# Designing an antibody Fv against a Shewanella UPF0033 protein

The target is a UPF0033 domain-containing protein from Shewanella: MNMKTVDARGLSCPTPVVLTMQALEVAQDFKVLVDNPVALERITRMLKDKHNIVPSIENEGDDIIIHVQ

The starting Fv, numbered sequentially along each chain: VH: QVQLVQSGAEVKKPGASVKVSCRASGYNLKFSVASWVRQAPGQGLEWMGWILPAIGDTDYSQKLQGRVTMTTDTSTNTVYMELRTLQSDDTAVYYCARIFYDRGDINGGGGMQVWGQGTTVTVSS VL: DVVMTQSPLSLPVTLGQPASISCRSSQSLLNSKGNNYLNWFQQGPGQSPRRLIYKASNRASGVPDRFSGSGSGTDFTLKISRVEAEDVGVYYCMQDLQSEPTFGGGTKVEIK

Backbone model:
């Protein structure tokens, strides 16, 4: 299983959104790592509003894993 | 070479609108954030908002919400900022820019920071 | 809103000497991973701004090594080790941890 991982930790909003959009063009199943609650909100909203995707959210300490399926 | 080139200076009356263009060359706006920042005479920098051209996603400063609209024309690699209901205190130089850190373009290079040359908008009666 | 306070407001400098500019944030800019969301910009007379420093201490591409950033949390410093004539202008800090970025009021650097 070669699941793509987008590591967007330490990046200012809106860069994590850009990286997620790039991943959507080449993958159906991937995860995004963020450590900024603003990034989580923006990515989730973009996925719902523009792609009709409701991602699964996993918290690992202060890291947030966004599972896009 | 990476550049942002803005439209020319404008003189407006209070209550009018202005639409400033910003054309990118040397890179594709599709996966890059475009921000707008303004600077009143003798004052500091004020962030106005950003647009993500690929999907038209925007975020505007709370102060300007309702008066500003940012759009894109992907066929000309251009973004636009329109500010409505102009007042005299909207007199400023308006910049488009990449102001946020990123890991670079989609080639994986270091992030390029680029600012347009600025567009002077004068609002006077 | 996160308020960014710079000092001094005006900084006359002698060519070849060091200069130091302070920026204070009303809220911590440090995330749980140790990244400080603080940037420094320079705007020369009649010119567009350009970014010098991101994440508090990282020089942007093409920025000379006489510029350095330091600090964490709420207190940050930009240093110029040896001021050159081209370094005149206004320097701004900016936070981008919160949803709406905010700039400091600026520090004007000019040659004595």
């Amino acid at each position: 299983m070669n699941m793509k991982t987008v590591d967007a930790r330490g990046l200012s909003c809106p860069t994590p959104v850009v990286l997620t959009m790039q991943a959507l063009e080449v993958a159906q199943d991937f995860k995004v790592l963020v450590d900024n609650p603003v990034a989580l909100e923006r990515i989730t909203r973009m996925l719902k509003d523009k792609h009709n995707i409701v991602p699964s959210i996993e918290n690992e300490g202060d890291d947030i894993i966004i599972h896009v399926q | 070479q990476v550049q942002l080139v803005q439209s020319g200076a404008e003189v407006k009356k209070p209550g009018a609108s202005v639409k400033v263009s910003c054309r990118a060359s040397g890179y594709n706006l599709k996966f890059s954030v475009a921000s707008w920042v303004r600077q009143a005479p003798g004052q500091g920098l004020e962030w106005m908002g950003w647009i993500l051209p690929a999907i038209g996603d925007t975020d505007y400063s709370q102060k300007l919400q309702g008066r500003v609209t940012m759009t894109t024309d992907t066929s000309t690699n251009t973004v636009y900022m329109e500010l409505r209901t102009l007042q005299s205190d909207d007199t400023a130089v308006y910049y488009c820019a990449r102001i946020f850190y990123d890991r670079g373009d989609i080639n994986g290079g270091g992030g390029m920071q680029v600012w347009g040359q600025g567009t002077t908008v004068t609002v006077s009666s | 809103d996160v308020v960014m306070t710079q000092s001094p407001l005006s900084l006359p400098v002698t060519l070849g000497q060091p200069a130091s500019i302070s920026c204070r944030s009303s809220q911590s800019l440090l995330n749980s991973k140790g990244n400080n969301y603080l940037n420094w910009f320079q705007q020369g007379p009649g010119q567009s701004p350009r970014r010098l420093i991101y994440k508090a201490s990282n020089r942007a591409s093409g920025v000379p090594d006489r510029f350095s950033g330091s600090g964490s949390g709420t207190d940050f410093t930009l240093k110029i080790s040896r001021v050159e004539a081209e370094d005149v202008g206004v320097y701004y800090c900016m936070q981008d941890l919160q949803s709406e970025p905010t700039f400091g009021g600026g520090t004007k650097v000019e040659i004595k």

All structures and binding outcomes here are computed predictions, not measurements.

1. Heavy Trp50 in CDR-H2 rests against target Pro14 and Arg42. What does W50F do? It is predicted to weaken binding, so the starting design remains the parent, the best design so far. The variant has no reliable pose, but the smaller ring probably covers these residues less well.

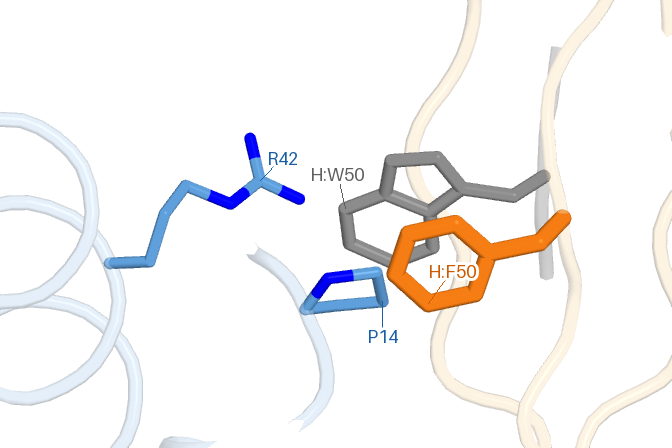
Heavy W50F near target Pro14 and Arg42, with the old side chain gray, the new one orange and target residues blue. Throughout, dashed lines are the polar contacts of just the one model drawn; the discussion ignores those that don't recur across predictions.

2. Heavy Leu52 in CDR-H2 lies on Val17, Val18 and Met21 of a target helix. How does L52A fare? It comes out behind in the prediction. The complex cannot be placed with confidence, though alanine is plausibly too short to reach this hydrophobic patch.

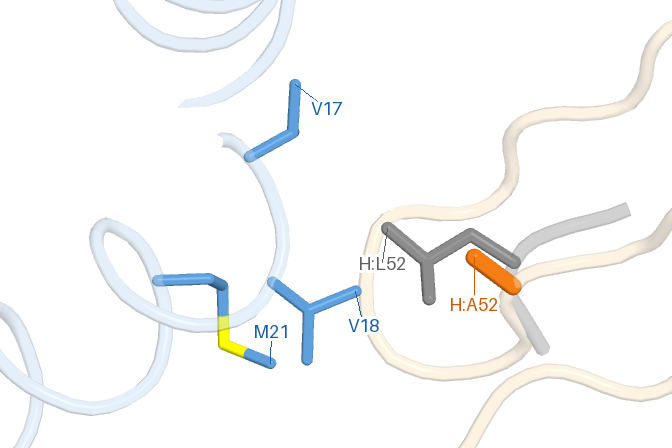
Heavy L52A with target Val17, Val18 and Met21.

3. What follows from heavy F31V in CDR-H1, where phenylalanine covers target Met21, Gln22 and Glu25? The variant is predicted to bind far more weakly. Its contacts are uncertain, but a short, branched side chain seems unlikely to span the helix surface as the ring does.

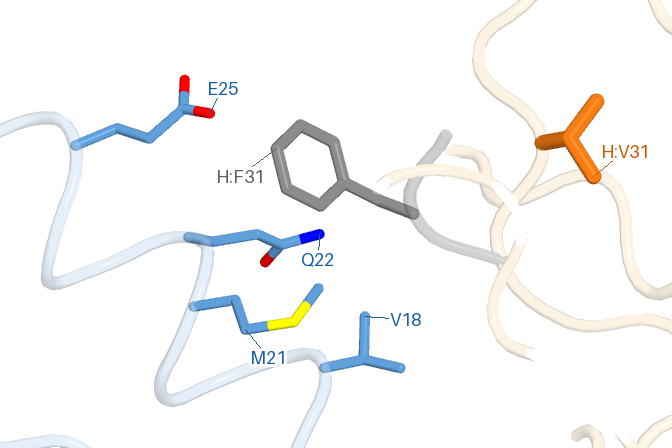
Heavy F31V on the parent's pose, with target Val18, Met21, Gln22 and Glu25.

4. Heavy L52S puts serine where leucine meets target Val17, Val18 and Met21. What is the effect? The predicted effect is negative, with no dependable pose. Since alanine also falls behind, lost hydrophobic bulk is a likelier explanation than polarity alone.

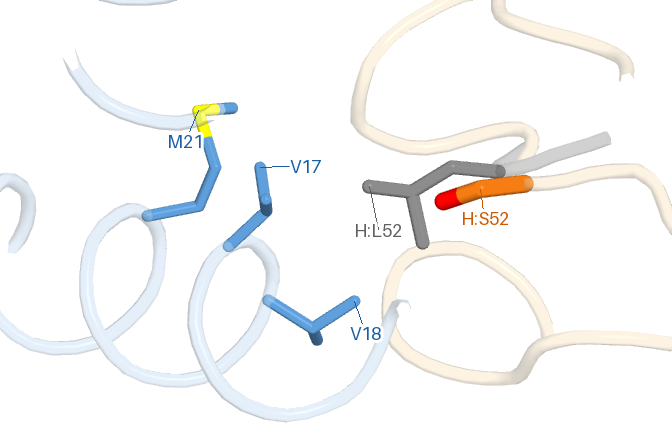
Heavy L52S beside target Val17, Val18 and Met21.

5. Light Asp96 in CDR-L3 only grazes target Ser12. How does D96Y compare with the parent? It is predicted to bind far more tightly and becomes the new parent. Tyrosine also just grazes Ser12, so its own contacts do not explain the gain. The benefit may be indirect: heavy Tyr101 gains packing and a hydrogen bond with target Thr15, plus a backbone hydrogen bond to target Gln22.

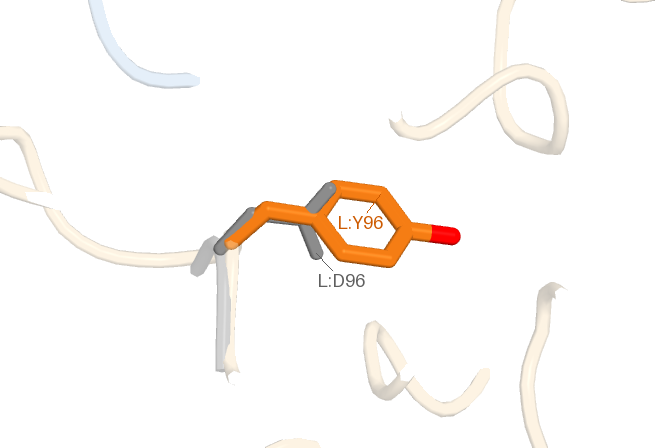
Light D96Y, with the earlier binder laid onto the variant's pose.

6. Heavy Ile106 in CDR-H3 now brushes target Thr15 and Leu19, while light Ser99 in CDR-L3 skims target Ser12 and Cys13. What do heavy I106T and light S99D do together? They are predicted to strengthen binding, and both are carried forward. Heavy Thr106 settles against target Leu11 and Leu19, whereas light Asp99 hardly meets Ser12. The new packing may help, but neither change is tested alone.

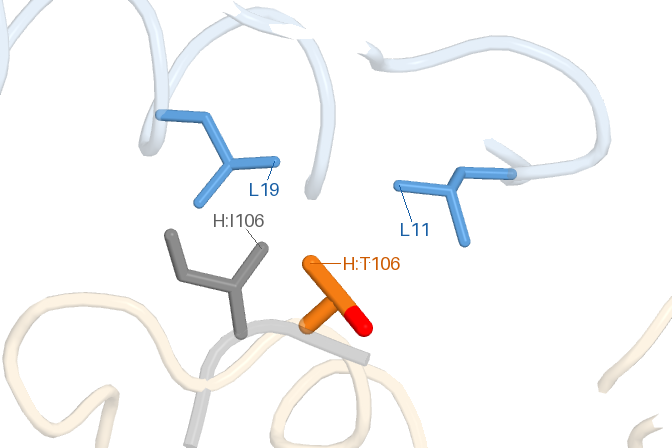
Heavy I106T with target Leu11 and Leu19.

7. Heavy Phe31 still covers target Met21, Gln22 and Glu25, and heavy Asn107 in CDR-H3 has no consistent target partner. What happens with F31I plus N107T? The pair comes out far behind in the prediction. Ile31 only brushes Gln22, and Thr107 grazes target Leu11. Heavy Lys30 loses its salt bridge to Glu25, and heavy Thr58 its backbone hydrogen bond to target Arg42. These losses probably contribute, though this trial cannot divide the blame.

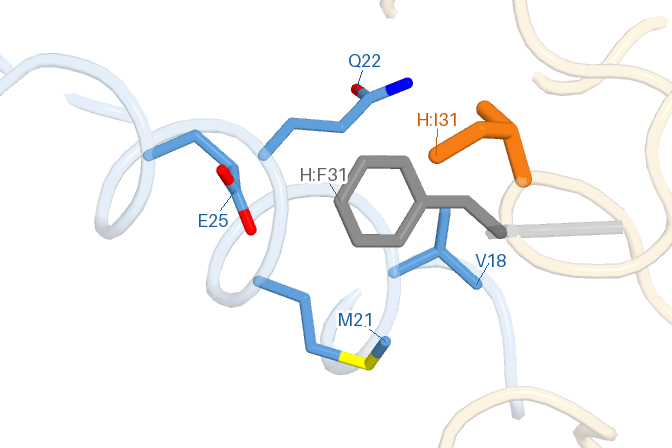
Heavy F31I with target Val18, Met21, Gln22 and Glu25.

8. How does heavy F31S fare, with a small polar group replacing the ring on target Met21, Gln22 and Glu25? The variant is expected to be a much weaker binder. No trustworthy pose emerges, but as with valine, the missing broad surface is the likely cost.

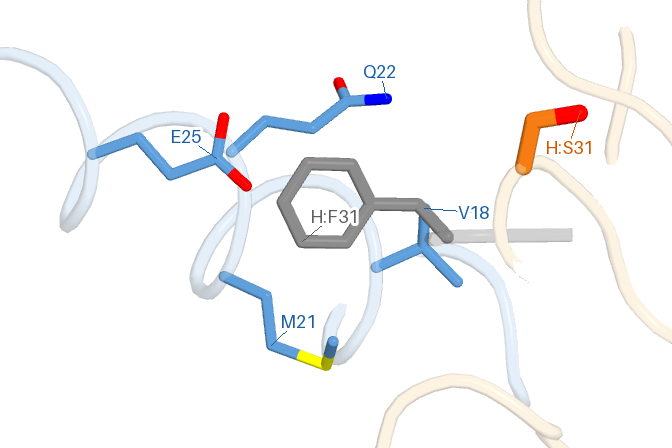
Heavy F31S near target Val18, Met21, Gln22 and Glu25.

9. Light Asn31 in CDR-L1 has only faint contact with target loop residues Gly10 and Leu11. What does N31V bring? The predicted effect is strongly negative. The pose shifts, setting the valine against target Asp35. Some contacts form, including heavy Phe31 with target Val18, but light Lys33 loses its salt bridge to target Asp7, heavy Trp50 leaves target Cys13, and heavy Thr58 loses its bond to target Arg42. The asparagine may help preserve the binder's orientation.

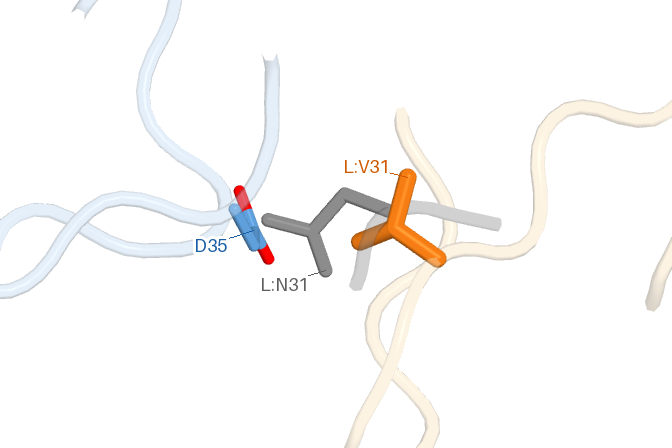
Light N31V and target Asp35, with the earlier binder laid onto the variant's pose.

10. Heavy Ile55 in CDR-H2 contacts target Met21, Met46 and Lys50. Heavy Tyr101 in CDR-H3 lies against target Thr15 and Val18, with hydrogen bonds to Thr15 and Gln22. What comes of combining I55D and Y101V? Binding is predicted to be far weaker, and the pose is unresolved. A charge beside the methionines and the loss of tyrosine's ring and hydroxyl could each be costly.

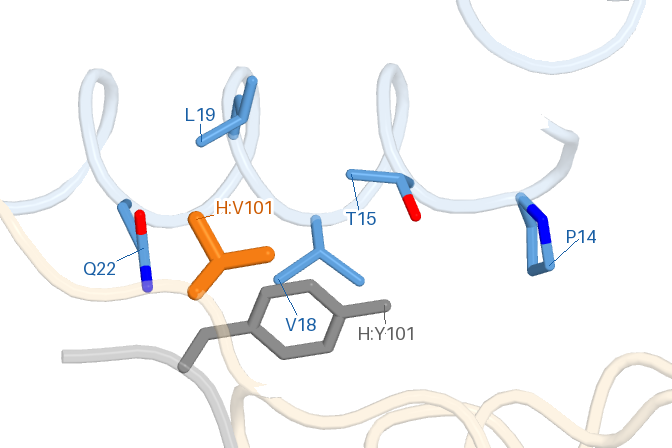
Heavy Y101V with target Pro14, Thr15, Val18, Leu19 and Gln22.

11. Light Tyr37 in CDR-L1 leans on target Leu11. Where does Y37N leave the design? It comes out ahead in the prediction and becomes the parent. Asn37 scarcely reaches target Gly10, but light Asn31 now packs against Gly10 and light Lys33 against Leu11. Removing the ring may let these neighbors fit the target loop more closely.

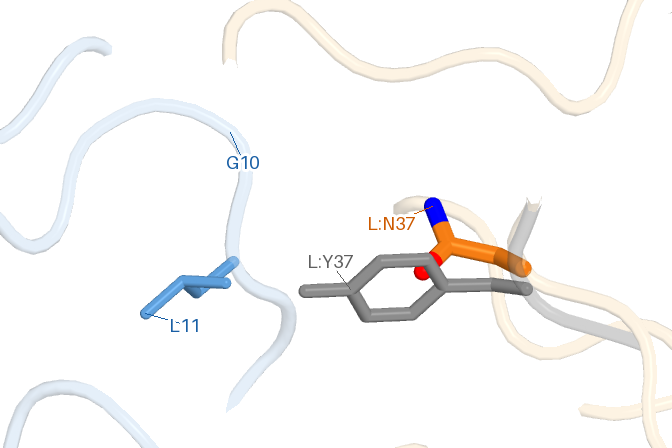
Light Y37N beside target Gly10 and Leu11.

12. In this parent, heavy Phe31 retains target Met21, Gln22 and Glu25, and heavy Asn107 still lacks a steady contact. How do F31I and N107T fare here? They are predicted to weaken binding greatly. Ile31 meets target Val18, Met21 and Gln22, while Thr107 finds no lasting partner. Heavy Lys30 again loses Glu25, and light Lys33 leaves target Leu11, losses that isoleucine's packing apparently cannot offset.

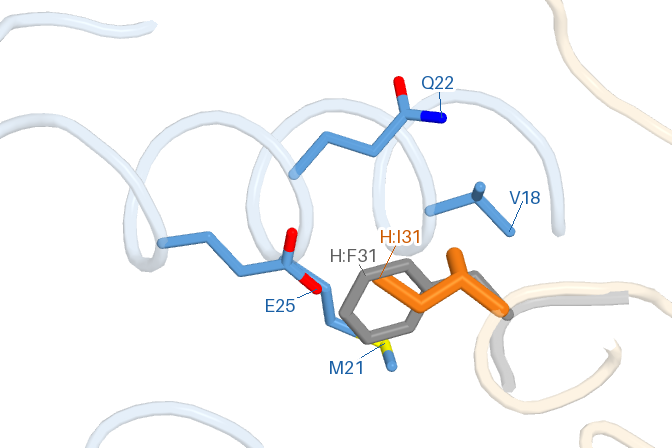
Heavy F31I alongside target Val18, Met21, Gln22 and Glu25.

13. What does heavy F31I do alone, replacing the ring over target Met21, Gln22 and Glu25? This variant too is predicted to bind far more weakly. Ile31 only skims those residues and Val18, the salt bridge from heavy Lys30 disappears, and heavy Ile55 leaves Met21. F31I is thus sufficient for a large loss without N107T, perhaps because the ring also steadies neighboring contacts.

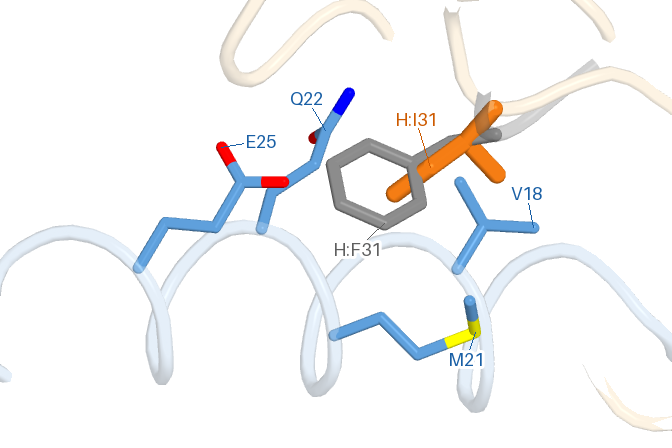
Heavy F31I near target Val18, Met21, Gln22 and Glu25.

14. Heavy Lys30 in CDR-H1 forms a salt bridge with target Glu25. What is the result of K30Y? A much weaker binder is expected. Tyrosine rests on target Met21, but the charge pair is gone, as is the backbone hydrogen bond from heavy Tyr101 to target Gln22. Extra packing seems a poor substitute for them.

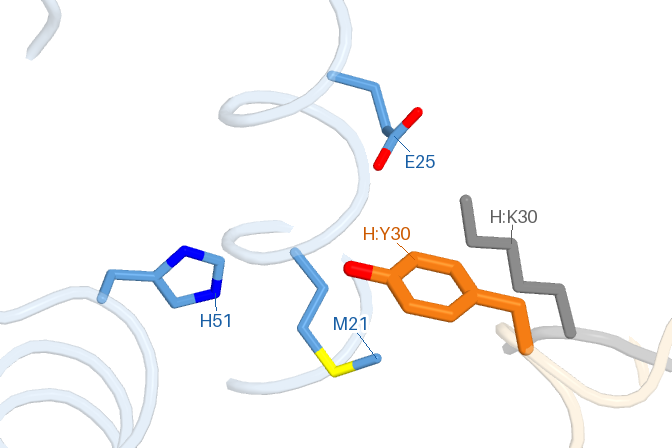
Heavy K30Y with target Met21, Glu25 and His51.

15. Heavy Asp57 in CDR-H2 pairs with target Arg42 and Arg45. How does D57R affect the design? It falls far behind in the prediction. The new arginine touches Arg42 but brings positive charge close to both target arginines, which probably repel it. Heavy Trp50 and Thr58 also lose their contacts with Arg42, and heavy Tyr101 its bond to target Gln22.

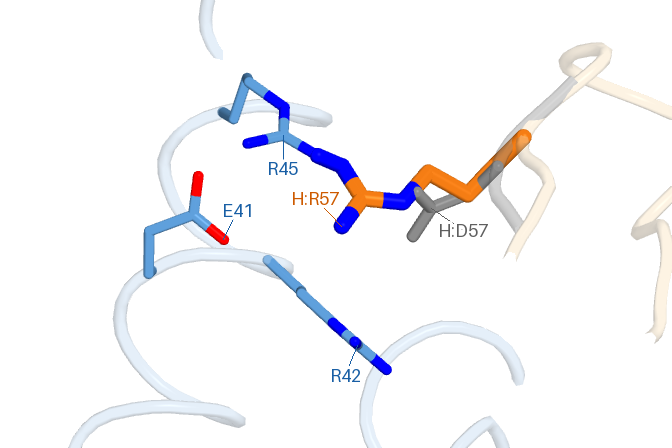
Heavy D57R with target Glu41, Arg42 and Arg45.

16. Heavy Phe31 spans target Met21, Gln22 and Glu25, while heavy Ala54 in CDR-H2 just reaches Met21. What happens when F31I is joined by A54K? The predicted effect is negative, though less severe than for F31I alone. Ile31 contacts target Val18 and Met21, and Lys54 lies along Met21 and forms a salt bridge with Glu25. This may partly replace the bridge that heavy Lys30 loses, but heavy Tyr101 also loses its bond to Gln22, and light Lys33 leaves target Leu11.

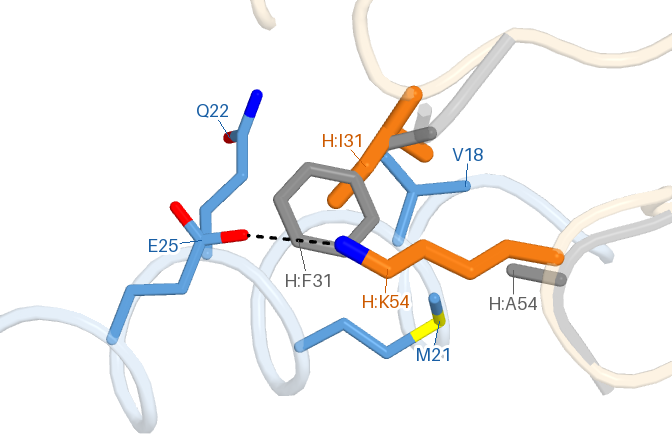
Heavy F31I and A54K with target Val18, Met21, Gln22 and Glu25.

17. Heavy Thr58 in CDR-H2 makes a backbone hydrogen bond to target Arg42. What does T58P do? It is predicted to weaken binding sharply. Proline has no stable target contact, heavy Trp50 leaves Arg42, and heavy Leu52 leaves target Val18 and Met21. Its rigid backbone may distort the region, outweighing new hydrogen bonds from heavy Ile55 to target Lys50 and from light Lys33 to the backbone of target Arg9.

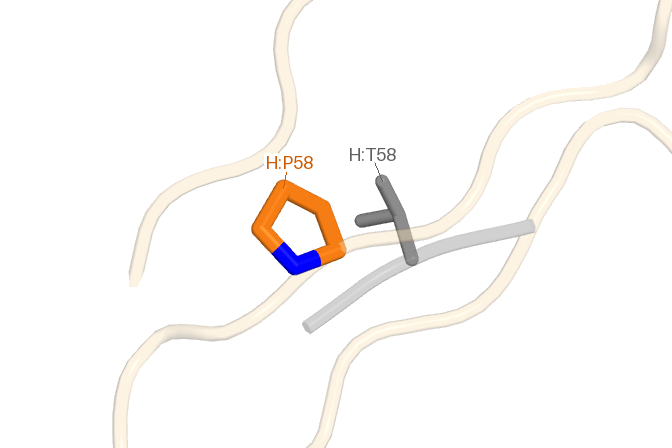
Heavy T58P in close-up.

The best design is the one from trial 11, carrying heavy I106T and light Y37N, D96Y and S99D. It has a confidently modeled interface and is predicted to bind far more tightly than the starting Fv.

Its sequence: VH: QVQLVQSGAEVKKPGASVKVSCRASGYNLKFSVASWVRQAPGQGLEWMGWILPAIGDTDYSQKLQGRVTMTTDTSTNTVYMELRTLQSDDTAVYYCARIFYDRGDTNGGGGMQVWGQGTTVTVSS VL: DVVMTQSPLSLPVTLGQPASISCRSSQSLLNSKGNNNLNWFQQGPGQSPRRLIYKASNRASGVPDRFSGSGSGTDFTLKISRVEAEDVGVYYCMQYLQDEPTFGGGTKVEIK

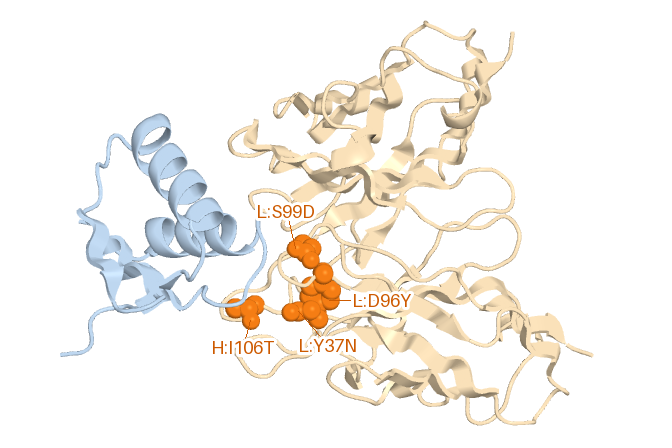
The final complex, with the target pale blue, the binder pale orange and side chains that differ from the start as orange spheres.

Against this target, the predictions favor large hydrophobic and aromatic side chains over the surface from Pro14 to Gln22. Heavy Phe31, Trp50, Leu52, Ile55 and Tyr101 supply them, with Tyr101 adding hydrogen bonds. Complementary charges flank this patch: heavy Lys30 meets target Glu25, heavy Asp57 and Asp59 meet target Arg42, Asp57 also reaches Arg45, and light Lys33 meets target Asp7. Heavy Thr58 adds a backbone hydrogen bond to Arg42.

The predicted gains lie around the target loop from Gly10 to Ser12. They favor tyrosine at light 96, which makes a backbone hydrogen bond to Ser12 in the final model, the smaller asparagine at light 37, and heavy Thr106 together with light Asp99. The predictions argue against shrinking heavy Phe31, Trp50 or Leu52, trading heavy Lys30 for tyrosine, reversing the charge at heavy 57, placing proline at heavy 58, or replacing polar light Asn31 with valine.